# Side-chain replacements in a minibinder against UPF0122 protein A2V59_01550

The surface covered by the binder was a largely helical face of UPF0122 protein A2V59_01550, from the Terrabacteria group, where leucines, valines and alanines lay among charged arginines and glutamates. The 63-residue minibinder set two helices against it.

Target sequence: MDRELTERLRVIRLFDTYGRLLSIRQQRLLRLYYHDDLSLSEIAEQDEVTRQAVFDALHRSTEELERLEASLQVMESRRQLIGRLNALATALRRLRERVGADVVAEVEQELDALRRTAG

Starting binder sequence: SPTPEEIIQGQKDIDELMTRIEELEAEAEQHYEDGAKLSAIRENLAEIKADLGKAKAIVIALS

Predicted structure:
Amino acid sequence: MDRELTERLRVIRLFDTYGRLLSIRQQRLLRLYYHDDLSLSEIAEQDEVTRQAVFDALHRSTEELERLEASLQVMESRRQLIGRLNALATALRRLRERVGADVVAEVEQELDALRRTAG
Amino acid sequence: SPTPEEIIQGQKDIDELMTRIEELEAEAEQHYEDGAKLSAIRENLAEIKADLGKAKAIVIALS
């Protein structure tokens, strides 16, 4: 996956996570560019501003999303949570080998349900 | 959305569960045919299951 596509997908994930914390104007701008796939030129024409003005507004909005992630860390925390749940499952499988499947079954079932919800 | 404090607490709760399971694994390794030990392990696992359920809210909120 090229670097531009990876960065685009990151901004979409940040917008989906934090977009409600942005101004209505920022939300509209990000939706037009990232969800509706309008070009900078198309947005500029629609809003009767320069392409540079659209780029600057998108850049500031993206910077605000990154500041929100740095402060709140929800995306990173979700990734770390999933990793922790997987490690817990591995530890339970080791314990199962010592004490038998019936002993750990209920905890394994609960953990597997949580992992499916998180995943 | 969960608060930063709730996220941190949820991570700490899961890390504690990992420690408790590792302790049970070590205990089971030392006493591999002790019926009283196995009963204690079952009781600890029931508590771990309950505590896992308490962490469910933050897991759902971050998903």

All structures were computed, as was each judgement that a replacement strengthened, weakened or maintained binding; nothing was measured. Each round altered the best design so far, called the parent, and was compared with it. All replacements were in the binder, and target residues are identified as such.

## Round 1: E29W

E29W, in the first helix, was predicted to be damaging. The glutamate had formed a salt bridge with target R98, which a neutral tryptophan could not reproduce. Losing that charge pair may have mattered, although the variant could not be placed reliably on the target.

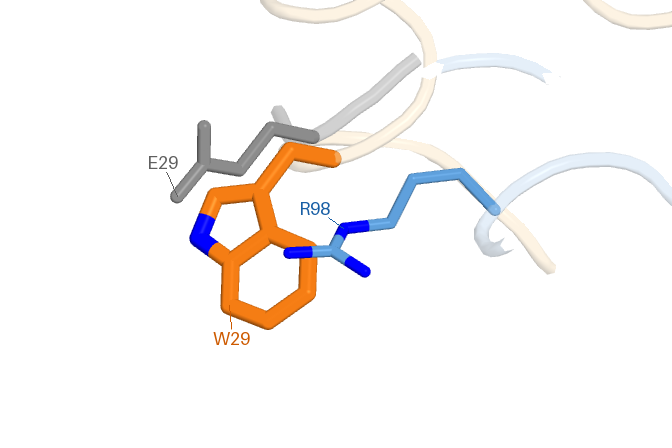
E29W beside target R98, with the old side chain in gray, the new one in orange and the target in blue. Throughout, dashed lines are the polar contacts of just the one model drawn; the text counts only contacts that most of the models share.

## Round 2: L52N

In the second helix, L52N was predicted to be severely damaging. The leucine had rested against target E110, L111 and L114, whereas the variant had no dependable binding arrangement. A polar amide was probably a poor partner for the target's leucines.

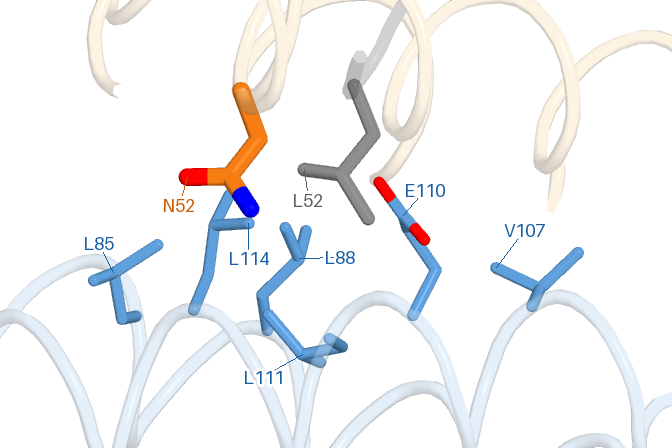
L52N, overlaid on the parent's pose, among target L85, L88, V107, E110, L111 and L114.

## Round 3: Q11N and I41V

Together, Q11N and I41V were predicted to be highly damaging. Binder Q11 had hydrogen-bonded to target Q80 and lain against target R84, while binder I41 had met target V99. Both replacements shortened the side chain and may have left partners out of reach, but the new contacts were uncertain and neither could be blamed individually.

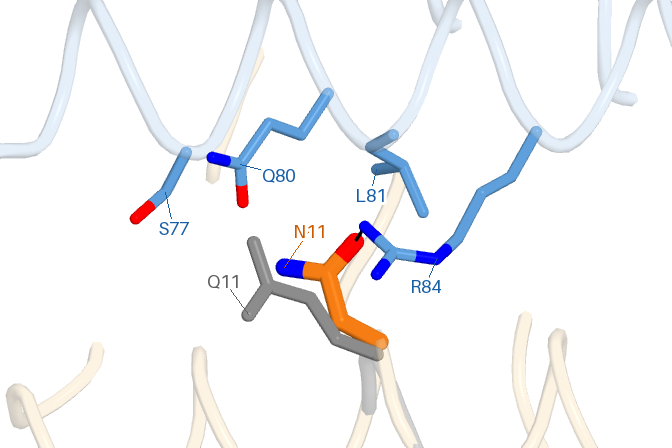
Q11N with target S77, Q80, L81 and R84.

## Round 4: L17V and L62Y

The prediction for L17V with L62Y was that the pair would be damaging. Binder L17 had contacted target L88, and binder L62 had nestled among target V74, R78 and L81, with a backbone hydrogen bond to the arginine. The variant's placement was unresolved. Lost reach at position 17 or excess bulk at 62 could have contributed.

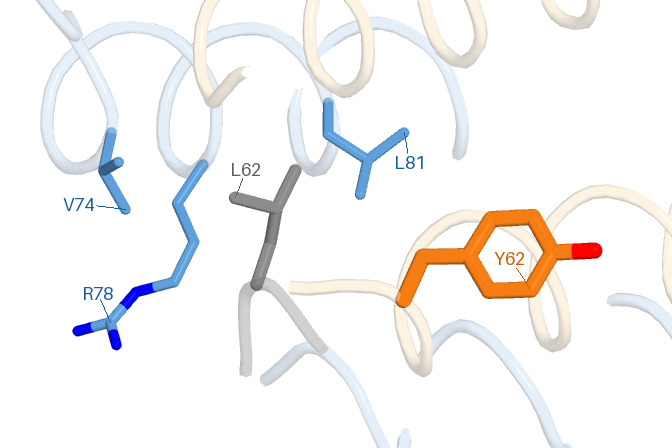
L62Y, superimposed on the parent's pose, near target V74, R78 and L81.

## Round 5: I21E and L52K

Combining I21E and L52K was predicted to be damaging. Binder I21 had sat against target L88, A91 and L92, so both replacements put charges at largely nonpolar contacts. Burying a charge costs favorable interactions with water, a plausible explanation, though no trustworthy complex emerged to support it.

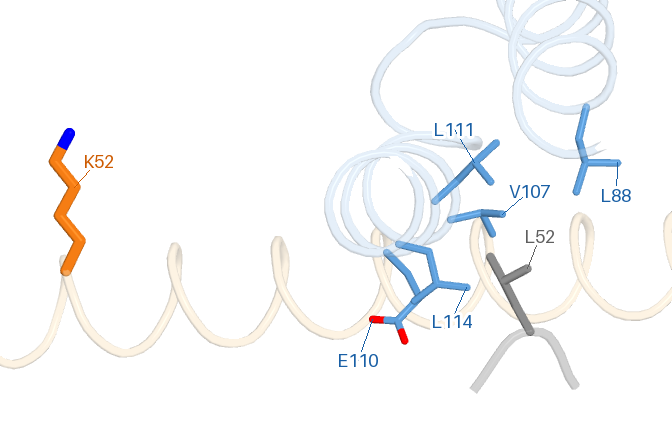
L52K, laid onto the parent's pose, with target L88, V107, E110, L111 and L114.

## Round 6: L17F and I41L

L17F and I41L were jointly predicted to be very damaging. What became of the original contacts with target L88 and V99 could not be established. Both new residues were hydrophobic, suggesting that shape mattered too, whether at the interface or between the binder's helices.

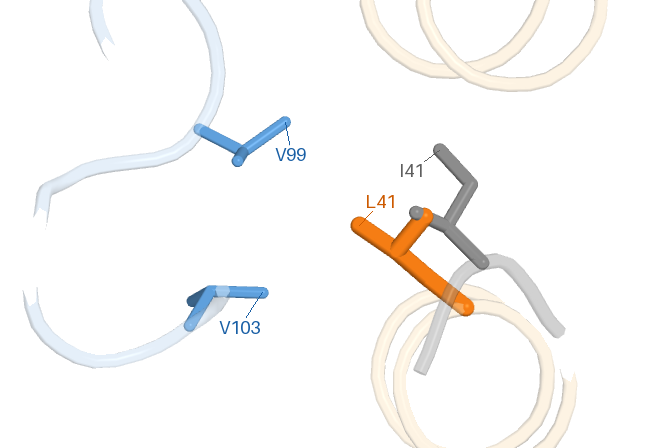
I41L beside target V99 and V103.

## Round 7: K37P

K37P was predicted to be advantageous, and the variant became the parent. Position 37 lay in the loop between the helices, where neither residue made a lasting contact with the target, so contacts did not explain the gain. Proline restricts the backbone and may have steadied the turn.

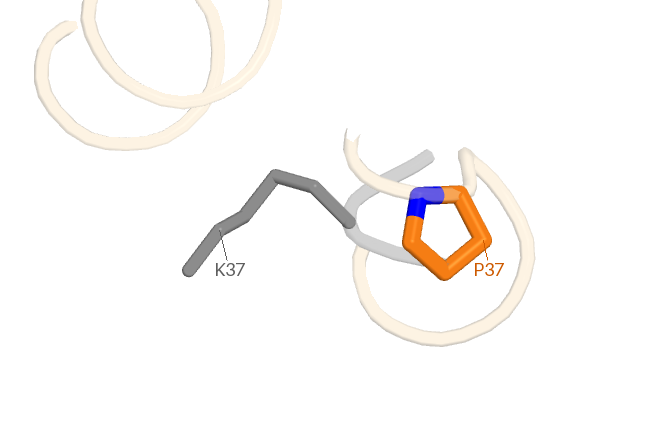
K37P, with no target residue near enough to be drawn.

## Round 8: I14W and L52W

The double replacement I14W and L52W was predicted to be strongly damaging. Binder I14 had touched target R84 and L85, while W14 reached target L81, L85, L88, L111 and L114. Binder W52 kept target L111 but exchanged target E110 and L114 for V107.

The binder shifted, losing the salt bridge from its E25 to target R98 and the contacts of its V59 with target T117 and A118. The large rings apparently found room at the expense of the fit elsewhere.

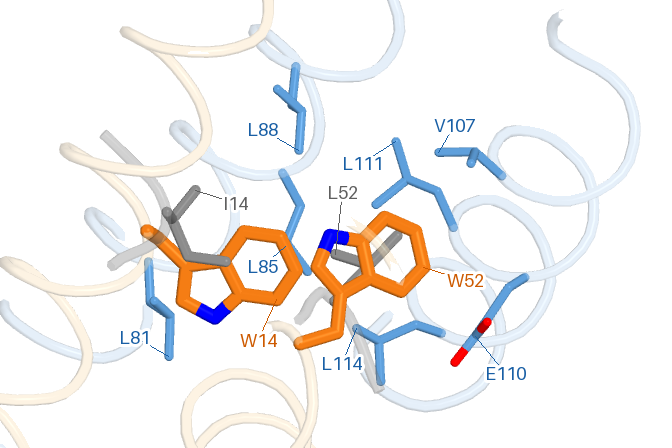
I14W and L52W among target L81, L85, L88, V107, E110, L111 and L114.

## Round 9: I8R and E25Q

I8R with E25Q, both in the first helix, was predicted to be highly advantageous. Binder I8 had lacked a consistent partner, but R8 hydrogen-bonded to target S71 and lay against target L72, as suits a long side chain with a polar tip. Binder E25 had formed salt bridges with target R94 and R98; neutral Q25 instead met target L88 and A91.

The binder moved, bringing its P4 onto target L72, while its Q11 hydrogen-bonded to that leucine's backbone and touched target S77. Binder Q11, I14 and D15 gave up packing against target R84. A new anchor and release from the old salt bridges may together have favored this arrangement. Both replacements joined K37P in the parent.

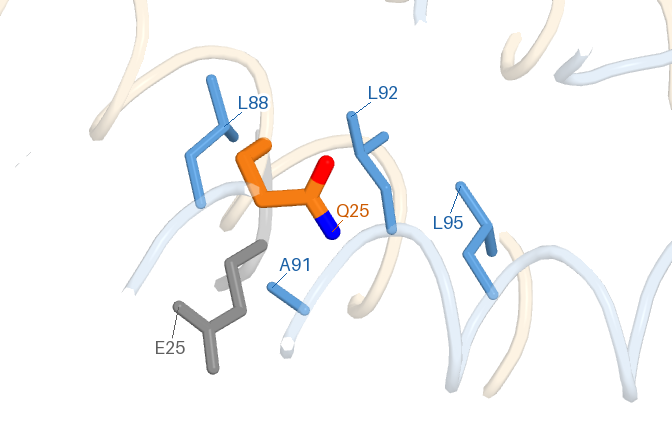
E25Q, with the old binder overlaid on the new pose, near target L88, A91, L92 and L95.

## Round 10: L38K and A55S

In the second helix, L38K plus A55S was predicted to be severely damaging. Binder K38 retained the leucine's contacts with target V99 and V103, while S55 lost the alanine's faint contact with target L114. The binder shifted, and its P4 and R8 lost their hold on the target's S71–L72 patch. Added polarity beside hydrophobic residues may have been responsible, through either replacement or both.

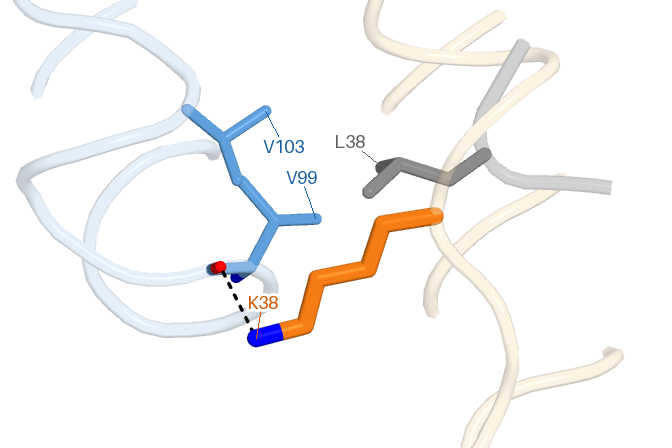
L38K next to target V99 and V103.

## Round 11: Q25E and P37K

The reversions Q25E and P37K were predicted to be very damaging. Binder E25 left target L88 and A91 for a salt bridge with target R94, and position 37 still had no stable partner. As the binder moved, its R8 lost target S71 and L72, and its Q11 lost the backbone hydrogen bond. R8 alone therefore seemed insufficient to hold the parent's arrangement.

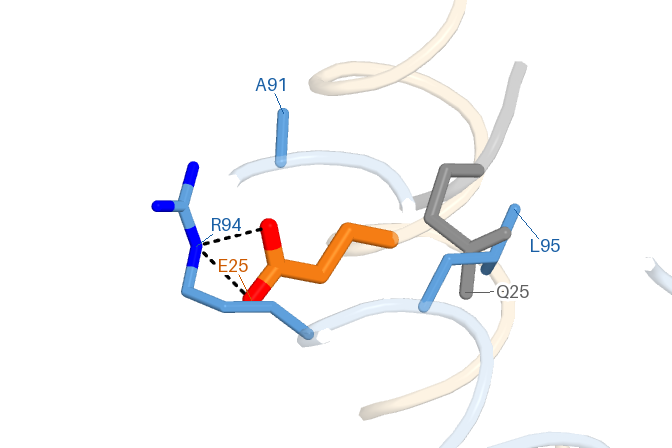
Q25E, with the old binder laid onto the new pose, beside target A91, R94 and L95.

## Round 12: L38A and K56F

L38A and K56F were predicted to be tolerated, with no clear change, and the parent was retained. Binder A38 lost contact with target V99 and V103, while F56 covered target A113, L114 and T117 as the lysine had. The charge at position 56 thus appeared dispensable, although opposing effects of the two replacements could have cancelled.

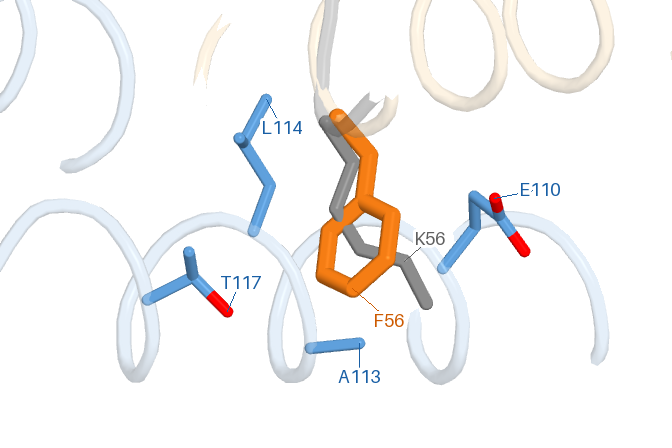
K56F with target E110, A113, L114 and T117.

## Round 13: P4E

On its own, P4E was predicted to be highly damaging. The proline had leaned on target L72, whereas the glutamate only grazed target Q73. The binder shifted, its R8 lost target S71 and L72, and its Q11 returned to target Q80 and R84. Proline's nonpolar ring probably helped seat this end of the first helix.

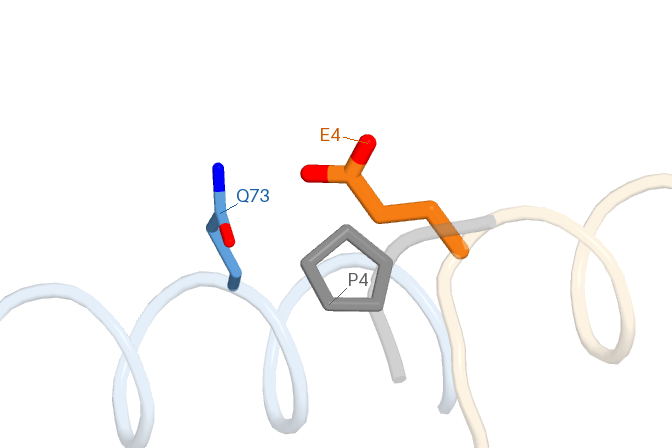
P4E, with the old binder superimposed on the new pose, near target Q73.

## Round 14: R8D

The charge reversal R8D was predicted to be strongly damaging. The short aspartate found no steady partner in place of target S71 and L72. Binder P4 and Q11 also lost target L72 as the binder moved, and its Q11 and I14 settled against target R84. The contacts of positions 4, 8 and 11 appeared to depend on one another.

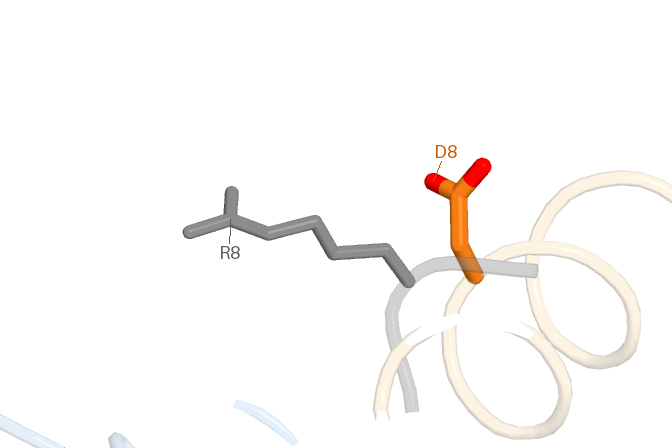
R8D, with the old binder overlaid on the new pose and no target residue close enough to show.

## Round 15: D15F and E33L

Paired with E33L, D15F was predicted to be tolerated, leaving the parent in place. Binder F15 lay against target R84 instead of forming a salt bridge, and L33 lost the glutamate's bridge to target R98. Elsewhere, binder Q11 gained a hydrogen bond to the backbone of target Q73, and binder V59 lost target L114. Neither bridge seemed essential in this combination.

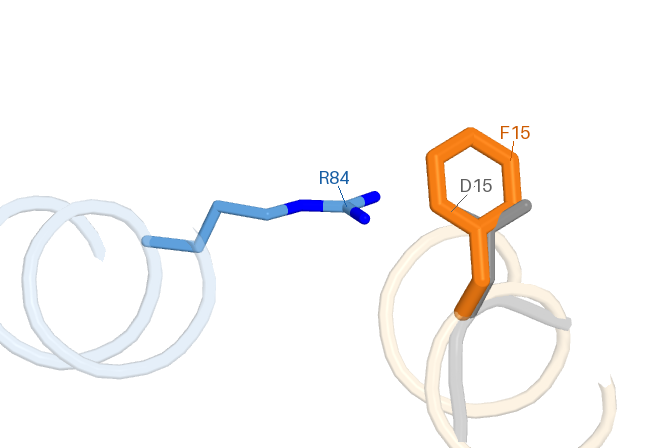
D15F beside target R84.

## Round 16: L45V and G53H

L45V with G53H was predicted to be tolerated, but was not carried forward. Binder L45 had reached target L95, V103, V104 and V107, of which the smaller valine kept only the last. Binder H53 lay against and hydrogen-bonded to target E110, which the glycine had merely brushed. That bond, and new contacts from binder I41 and K49 to target L95 and V107 respectively, may have offset the loss.

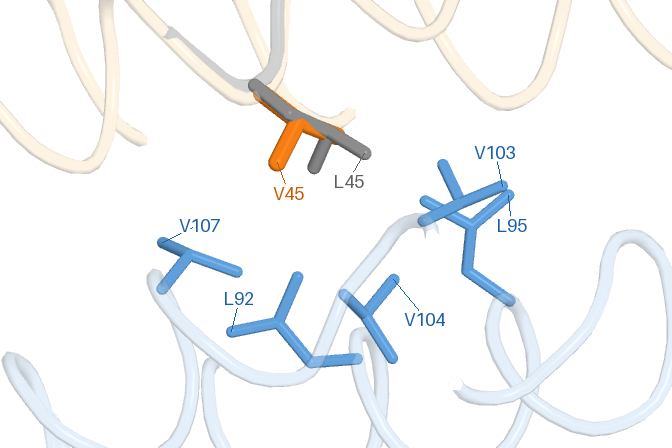
L45V among target L92, L95, V103, V104 and V107.

## The final design: I8R, E25Q and K37P

The best design came from round 9 and was predicted to be far better than the start, with a confidently modelled interface.

Final binder sequence: SPTPEEIRQGQKDIDELMTRIEELQAEAEQHYEDGAPLSAIRENLAEIKADLGKAKAIVIALS

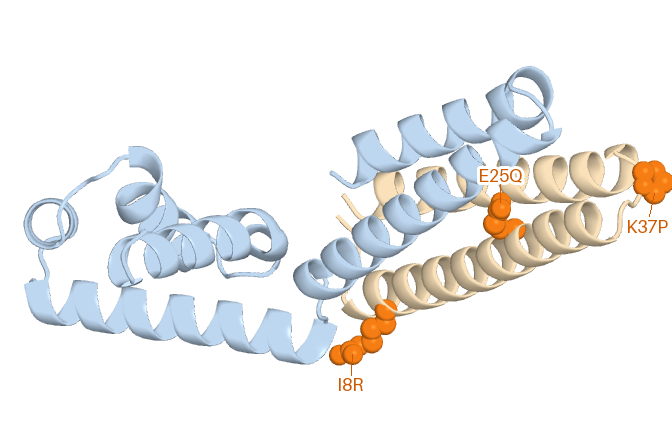
The whole final complex, with the target in pale blue, the binder in pale orange and the side chains of I8R, E25Q and K37P as orange spheres.

The predictions favored a binder anchored at target S71 and L72 by proline at position 4, arginine at 8 and glutamine at 11, accompanied by neutral glutamine at 25 and a loop proline at 37. Hydrophobic binder residues I14, M18, I21, L45, L52 and V59 covered the target's nonpolar face. Leucine appeared best suited to position 52, since every variant with a polar, charged or bulky residue there fared worse, though only asparagine was tested alone.

Positions 15, 33, 38, 45, 53 and 56 accepted particular paired replacements without predicted gain. The predictions disfavored acidic residues at 4 and 8 and, on the weaker evidence of pairs, acids at 21 and 25, tryptophan at 14, added polarity at 38 and 55, and reshaped side chains at 17 and 41. Overall, they favored preserving the anchor and the hydrophobic fit over adding salt bridges.